The target is a galectin from Clupeocephala, possibly a single domain of the full protein: MVFTVKDMTFKAGQELTISGKPKSGCSLFSINIGHDADNIALHFNPRFNYKSDSNIIICNSNQGGWGQEQREHSFPFDQDESFKVVFTFNNDQFYIKLPNGTMLSFPNRFGDDGFKHIDVQGDVKVQGIKIK

The starting binder is a nanobody of 118 residues: QVQLQESGGGLVQAGGSLRLSCAASGTTDSIVRMGWYRQAPGKERELVAGITRDGRPAYADSVKSRFTISRDNAKNTVYLQMNSLKPEDTAVYYCAADTNRNLPDLYWGQGTQVTVSS

Computed backbone of the complex, before any changes:
Amino acid sequence: MVFTVKDMTFKAGQELTISGKPKSGCSLFSINIGHDADNIALHFNPRFNYKSDSNIIICNSNQGGWGQEQREHSFPFDQDESFKVVFTFNNDQFYIKLPNGTMLSFPNRFGDDGFKHIDVQGDVKVQGIKIK
Amino acid sequence: QVQLQESGGGLVQAGGSLRLSCAASGTTDSIVRMGWYRQAPGKERELVAGITRDGRPAYADSVKSRFTISRDNAKNTVYLQMNSLKPEDTAVYYCAADTNRNLPDLYWGQGTQVTVSS
């Protein structure tokens, strides 16, 4: 499943809130922020079970290829349970507030202050998307 | 399955040029992008340049303007033209093929050594 947000630009200093619910049997899902499907500044990828990964969040970027992974062991997601994740950023960093209140950071490798592409992929029901 | 074969590495003086090639075989219709990564001793593998099936290139900041990636779709081959080489570019260069836009589950070549002497 791919859910793409149309006609929204996420600018530095704004908050992007994504609410969703991983489906029964969800292996992984991702929230992707960038310029288009091939230029992703933040790939936020909770993995319940994928190859050797179990209950871990992967953050990465993709600009003609995948960059260096950042792995986070705090995993406040469950199948069939609703979540909220809040994203913000500046030219240097993304900040990600997880459902349990943990704050992650990930470098803004593009260095841009605005992104027009947002999508959600995987076995997840998107329940809300808000920029303020 | 995808198999990747690199060629074109070697020893070159600073300021010189090299051209790397990577030929893909196997289930090449599944490839959505190809690219080059490099790994220097004691460092992690890093993205250098990538190119999508439709020919859109992207580059790491450290190589922008000096390296050019290109693609020959008929031969399923990507090339990396490396100009104005610096000792810092010394690394094993790996070709990679991505068959999934959402997951970093890459196919890798065996690597080719590039050594830039001062």

The site spans strands and loops of the galectin. Target Trp66 is contacted by binder Tyr37 in the framework and by Asp98, Leu103, Pro104 and Leu106 in CDR3. The binder's CDR1 and CDR2 lie against target Asp38, Gln63 and Gly64, while CDR3 also reaches target Leu28, Tyr50, Lys51 and Gln121. Numbering runs sequentially along each chain and follows no antibody scheme.

All structures and effects on binding here are computed, not measured, and reflect how a prediction judges the interface. Each step makes a change to the parent sequence, meaning the best design so far.

The first step puts proline in place of binder Asp98, and the variant ranks lower than the parent sequence. The aspartate, in CDR3, makes a hydrogen bond to target Trp66. With proline the nanobody cannot be placed reliably on the target, so there are no new contacts to read. Proline lacks a polar side chain and restricts the backbone, and either property could matter.

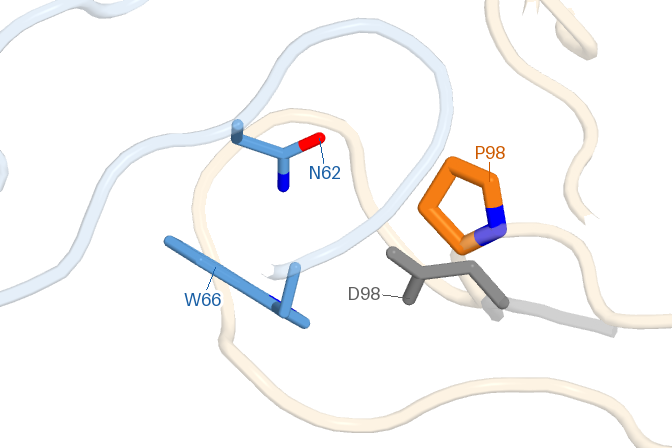
Proline in place of binder Asp98, with the old side chain in gray, the new one in orange, and target Asn62 and Trp66 in blue. Each close-up shows one of several predicted models, with close polar atoms joined by dashes; the discussion ignores those that don't recur across predictions.

Tyrosine in place of binder Asp98 is predicted to diminish binding. Again no trustworthy arrangement of the complex emerges. Tyrosine can form hydrogen bonds, but its hydroxyl sits at the far end of a large ring, probably too far out to reproduce the aspartate's bond to target Trp66.

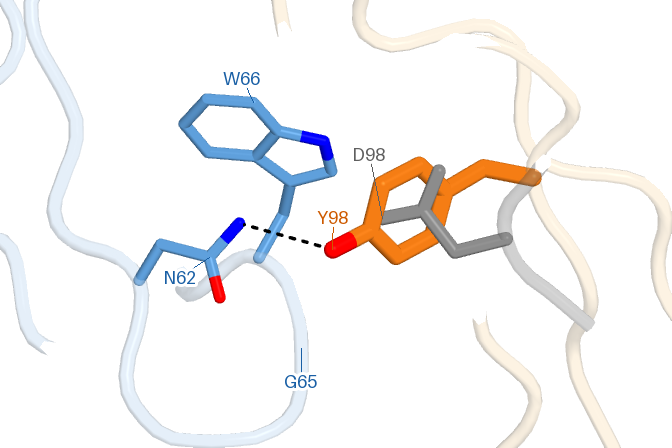
Tyrosine in place of binder Asp98, shown with target Asn62, Gly65 and Trp66.

With asparagine in place of binder Leu103, the design scores about level with the parent sequence, which is kept. The CDR3 leucine rests against target Leu28 and Tyr50, and its backbone bonds to target Trp66. Asparagine instead makes a hydrogen bond to that same Tyr50. A tyrosine offers both a ring and a hydroxyl, so a polar contact may roughly make up for what is lost.

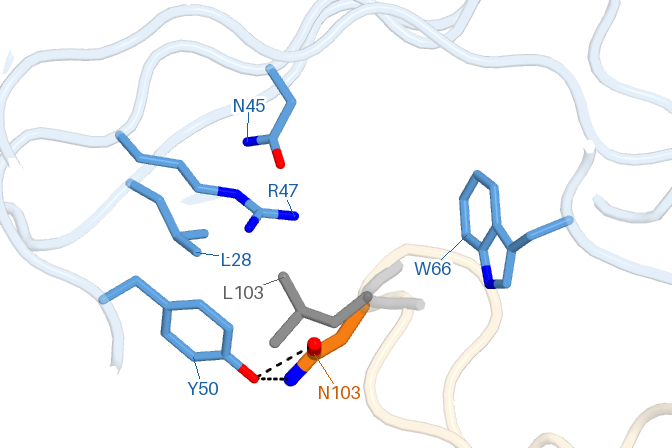
Asparagine in place of binder Leu103, among target Leu28, Asn45, Arg47, Tyr50 and Trp66.

Serine in place of binder Asn102 leaves the ranking essentially unchanged and is not adopted. In the parent sequence this CDR3 residue hydrogen-bonds to target Ser30, bonds through its backbone to target His43, and leans on target Gln121. The shorter serine makes a hydrogen bond to Gln121 instead. Nearby, binder Asp105 gains a bond to target Tyr50 while binder Leu103 loses its backbone bond to target Trp66, and the exchanges appear to cancel.

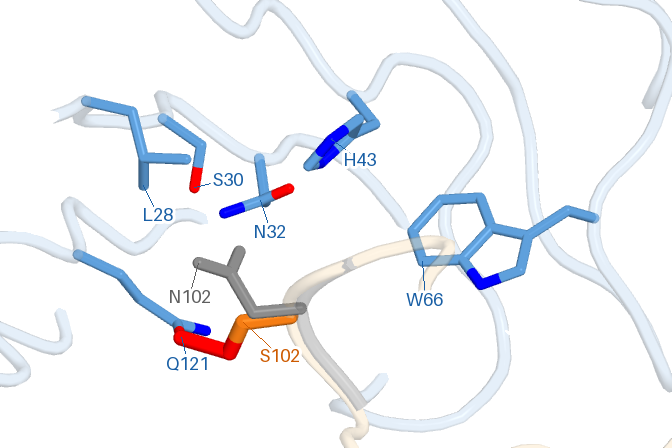
Serine in place of binder Asn102, with target residues including Ser30, His43 and Gln121.

The next step tries arginine in place of binder Pro104, and the modelled interface deteriorates. The CDR3 proline lies against target Trp66, whereas the arginine variant has no dependable placement. One possible reason is that a long, positively charged side chain sits poorly in a spot close to target Arg47.

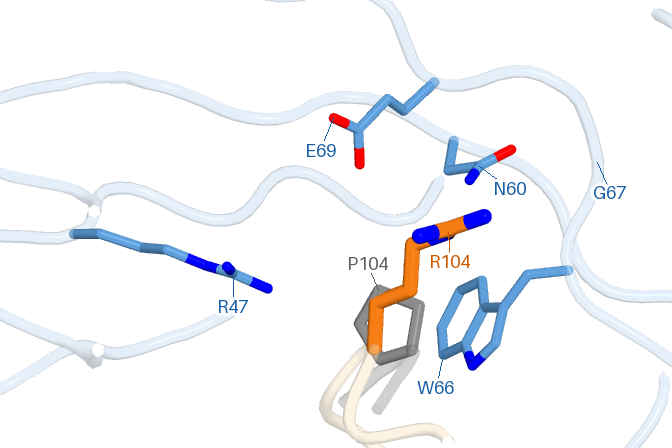
Arginine in place of binder Pro104, near target Arg47, Asn60, Trp66 and Glu69.

In CDR2, glutamate in place of binder Ala58 is computed to be unfavorable. The alanine touches target Gln63, but how the variant would dock is uncertain. Glutamate may be too large for the space, or its charge may be unwelcome near target Asp38.

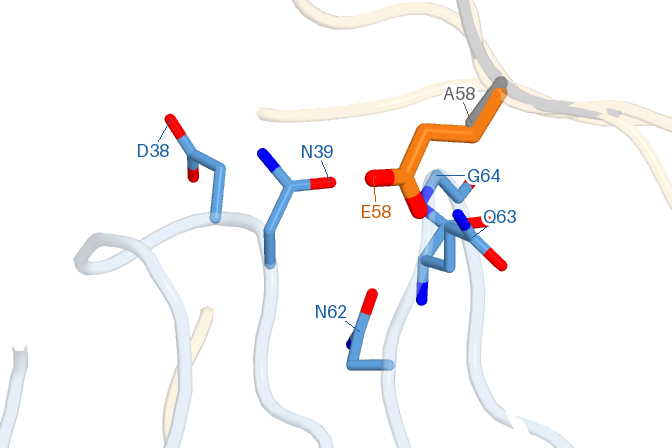
Glutamate in place of binder Ala58, overlaid on the parent's pose, with target Asp38, Asn39, Asn62, Gln63 and Gly64.

A variant with threonine in place of binder Arg33 scores below the parent sequence. From CDR1, the arginine forms a salt bridge with target Asp38 and lies along target Gly64. The prediction does not settle on a complex for threonine, which is neutral and plausibly too short to reach these target loops.

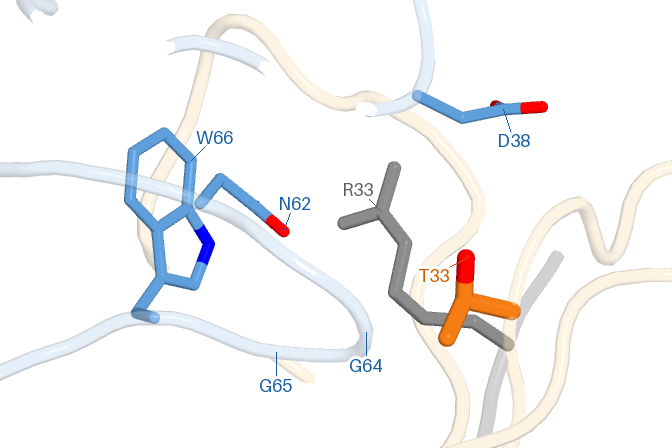
Threonine in place of binder Arg33, shown with target Asp38, Asn62, Gly64, Gly65 and Trp66.

Asparagine in place of binder Asp105 makes no appreciable difference to predicted binding, so the aspartate stays. Removing this CDR3 charge ends the salt bridge to target Lys51, and the asparagine only grazes target Tyr50. The backbone of binder Pro104 picks up a hydrogen bond to that tyrosine, while binder Leu103 loses both its contact with it and its backbone bond to target Trp66. The salt bridge seems dispensable here, as solvent-exposed ion pairs often are.

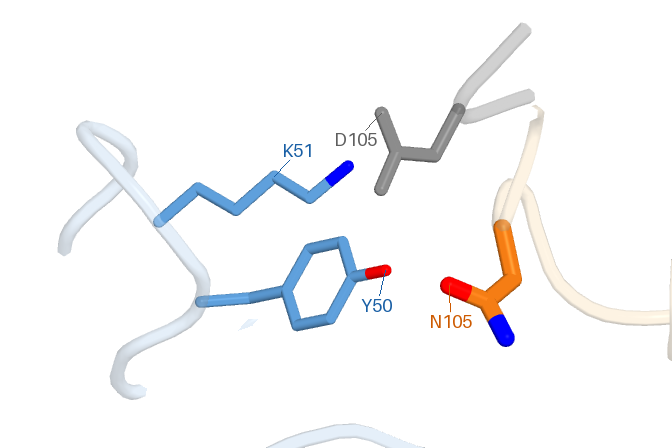
Asparagine in place of binder Asp105, beside target Tyr50 and Lys51.

Valine in place of binder Pro104 ranks lower. The variant's position on the target is too doubtful to show what replaces the proline's contact with target Trp66. Hydrophobic character alone is apparently not enough: valine gives up the proline's backbone constraint and may offer too little extra surface in return.

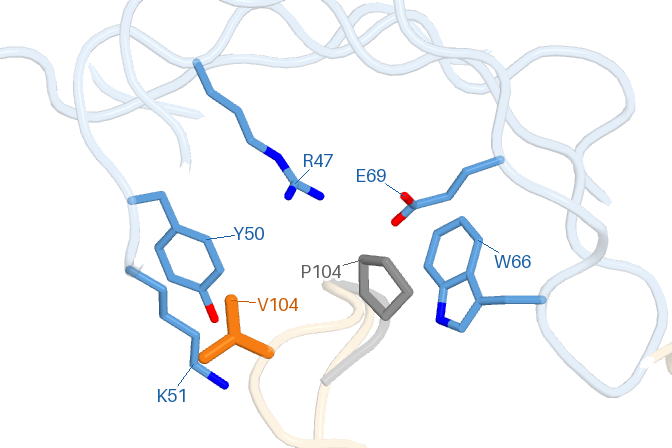
Valine in place of binder Pro104, overlaid on the parent's pose, with target Arg47, Tyr50, Lys51, Trp66 and Glu69.

Putting tyrosine in place of binder Arg101 is computed to be about neutral, and the change is not carried forward. The CDR3 arginine pairs with the charge of target Asp38. Tyrosine instead lays its side chain against target Ala37 and Asp38, and the backbone bond from binder Leu103 to target Trp66 disappears. Surface contact can apparently stand in for charge pairing at this position.

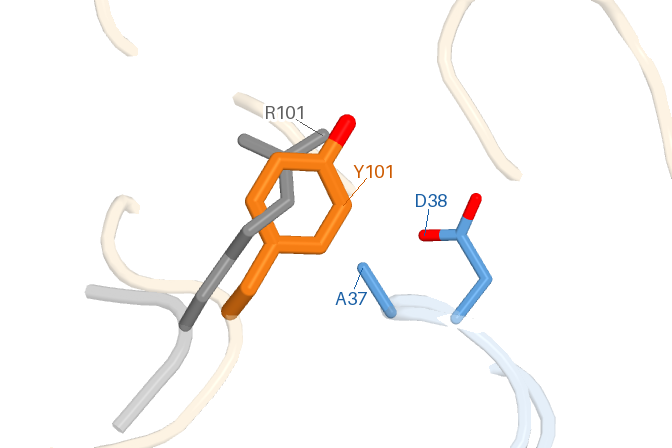
Tyrosine in place of binder Arg101, next to target Ala37 and Asp38.

With leucine in place of binder Asp98, the design scores below the parent sequence. No reliable docking is found for it. Leucine branches much as aspartate does but cannot hydrogen-bond to target Trp66 through its side chain. Together with the proline and tyrosine results, this suggests that the position needs a short, polar residue.

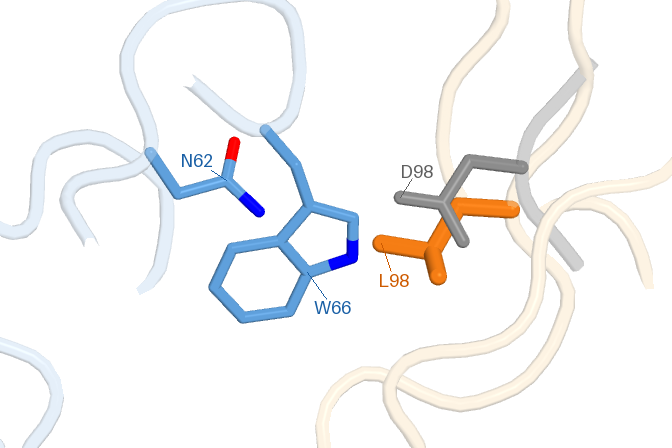
Leucine in place of binder Asp98, with target Asn62 and Trp66.

Serine in place of binder Thr52 ranks alongside the parent sequence, which remains the starting design. Both residues touch target Asp38 from CDR2, so the threonine's extra methyl group seems to add little. The backbone bond between binder Asn102 and target His43 is lost at no evident cost.

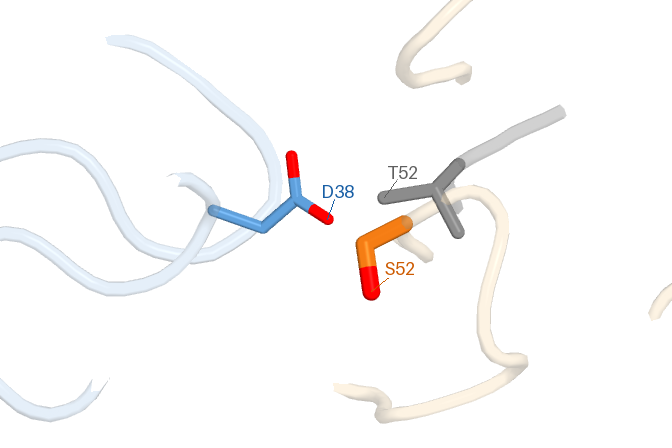
Serine in place of binder Thr52, beside target Asp38.

With glutamine in place of binder Asn102, the modelled interface holds steady, and the asparagine is retained. The longer side chain gives up the hydrogen bond to target Ser30 and touches target Leu28, while the contact with target Gln121 and the backbone bond to target His43 persist. Binder Asp105 also comes to rest on target Tyr50 and hydrogen-bonds to it. Since serine is tolerated here too, the bond to Ser30 is probably not essential.

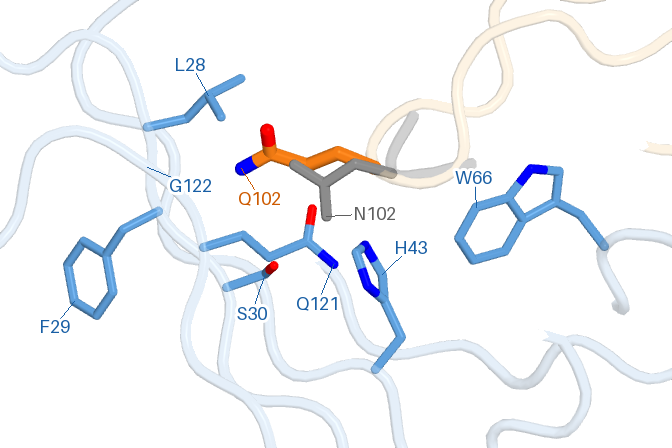
Glutamine in place of binder Asn102, with target residues including Leu28, Ser30, His43 and Gln121.

Serine in place of binder Gly50 is predicted to boost binding greatly, and this variant becomes the parent sequence. The CDR2 glycine hardly reaches target Gly64, whereas serine forms a hydrogen bond to its backbone. Having no side chain, the target glycine leaves its main chain accessible, which probably suits a small hydroxyl-bearing partner.

Other contacts shift too. Binder Arg33 gains its own bond to the backbone of target Gly64, and binder Asp105 now touches and hydrogen-bonds to target Tyr50. The salt bridges from binder Arg33 to target Asp38 and from binder Arg56 to target Asp36 are lost, as is the hydrogen bond from binder Glu44 to target Gln68. A closer hold on the target's backbone seems to be worth more than those interactions.

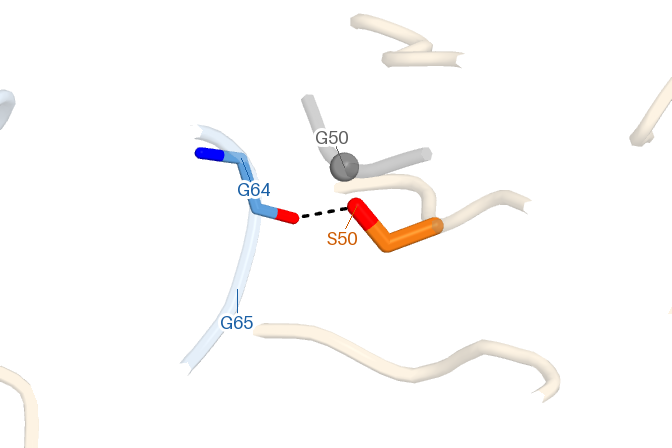
Serine in place of binder Gly50, beside target Gly64 and Gly65.

Phenylalanine in place of binder Pro104 scores far above the serine-bearing parent sequence and is kept. Like the proline, it lies against target Trp66, but it also reaches target Glu69, and its backbone hydrogen-bonds to target Arg47. Elsewhere, the backbone of binder Arg45 gains a bond to target Gln68, binder Asp105 settles against target Lys51, and binder Leu103 loses its backbone bond to target Trp66. A broad aromatic ring is a natural partner for tryptophan. A preference for rings would explain why proline and phenylalanine both fare better here than arginine or valine.

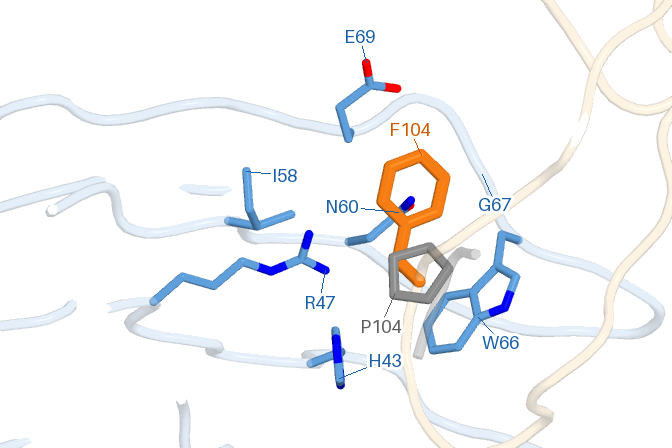
Phenylalanine in place of binder Pro104, with target residues including Arg47, Trp66 and Glu69.

The best design carries serine in place of Gly50 and phenylalanine in place of Pro104. It ranks far higher than the starting nanobody, and its interface is predicted with confidence. Its sequence is: QVQLQESGGGLVQAGGSLRLSCAASGTTDSIVRMGWYRQAPGKERELVASITRDGRPAYADSVKSRFTISRDNAKNTVYLQMNSLKPEDTAVYYCAADTNRNLFDLYWGQGTQVTVSS

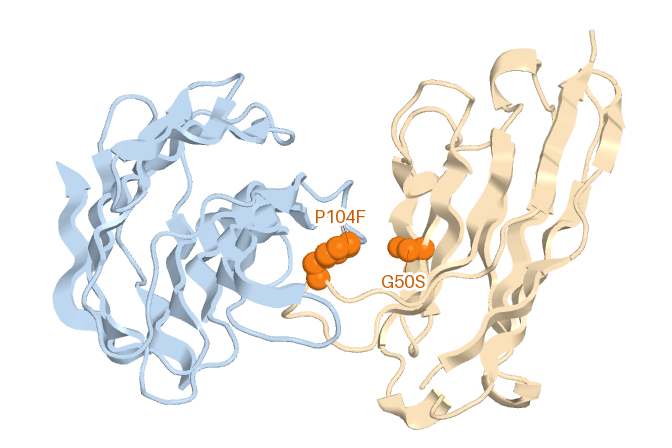
The whole final complex, with the target in pale blue, the binder in pale orange, and the side chains of binder Ser50 and Phe104 as orange spheres.

The predictions favor a binder built around the target loop from Gly64 to Trp66. Target Trp66 is best served by an aromatic ring at binder position 104 and a short hydrogen-bonding side chain, aspartate, at 98, with binder Tyr37 and Leu106 adding contacts that no step tests. For the backbone of target Gly64, they favor a small hydroxyl at binder position 50 and the long reach of arginine at 33. Binder positions 52, 101, 102, 103 and 105 tolerate the changes tried without gaining from them, and individual salt bridges appear to count for little. The changes to avoid in the binder, as computed, are proline, tyrosine or leucine at 98, arginine or valine at 104, threonine at 33, and glutamate in place of the small alanine at 58.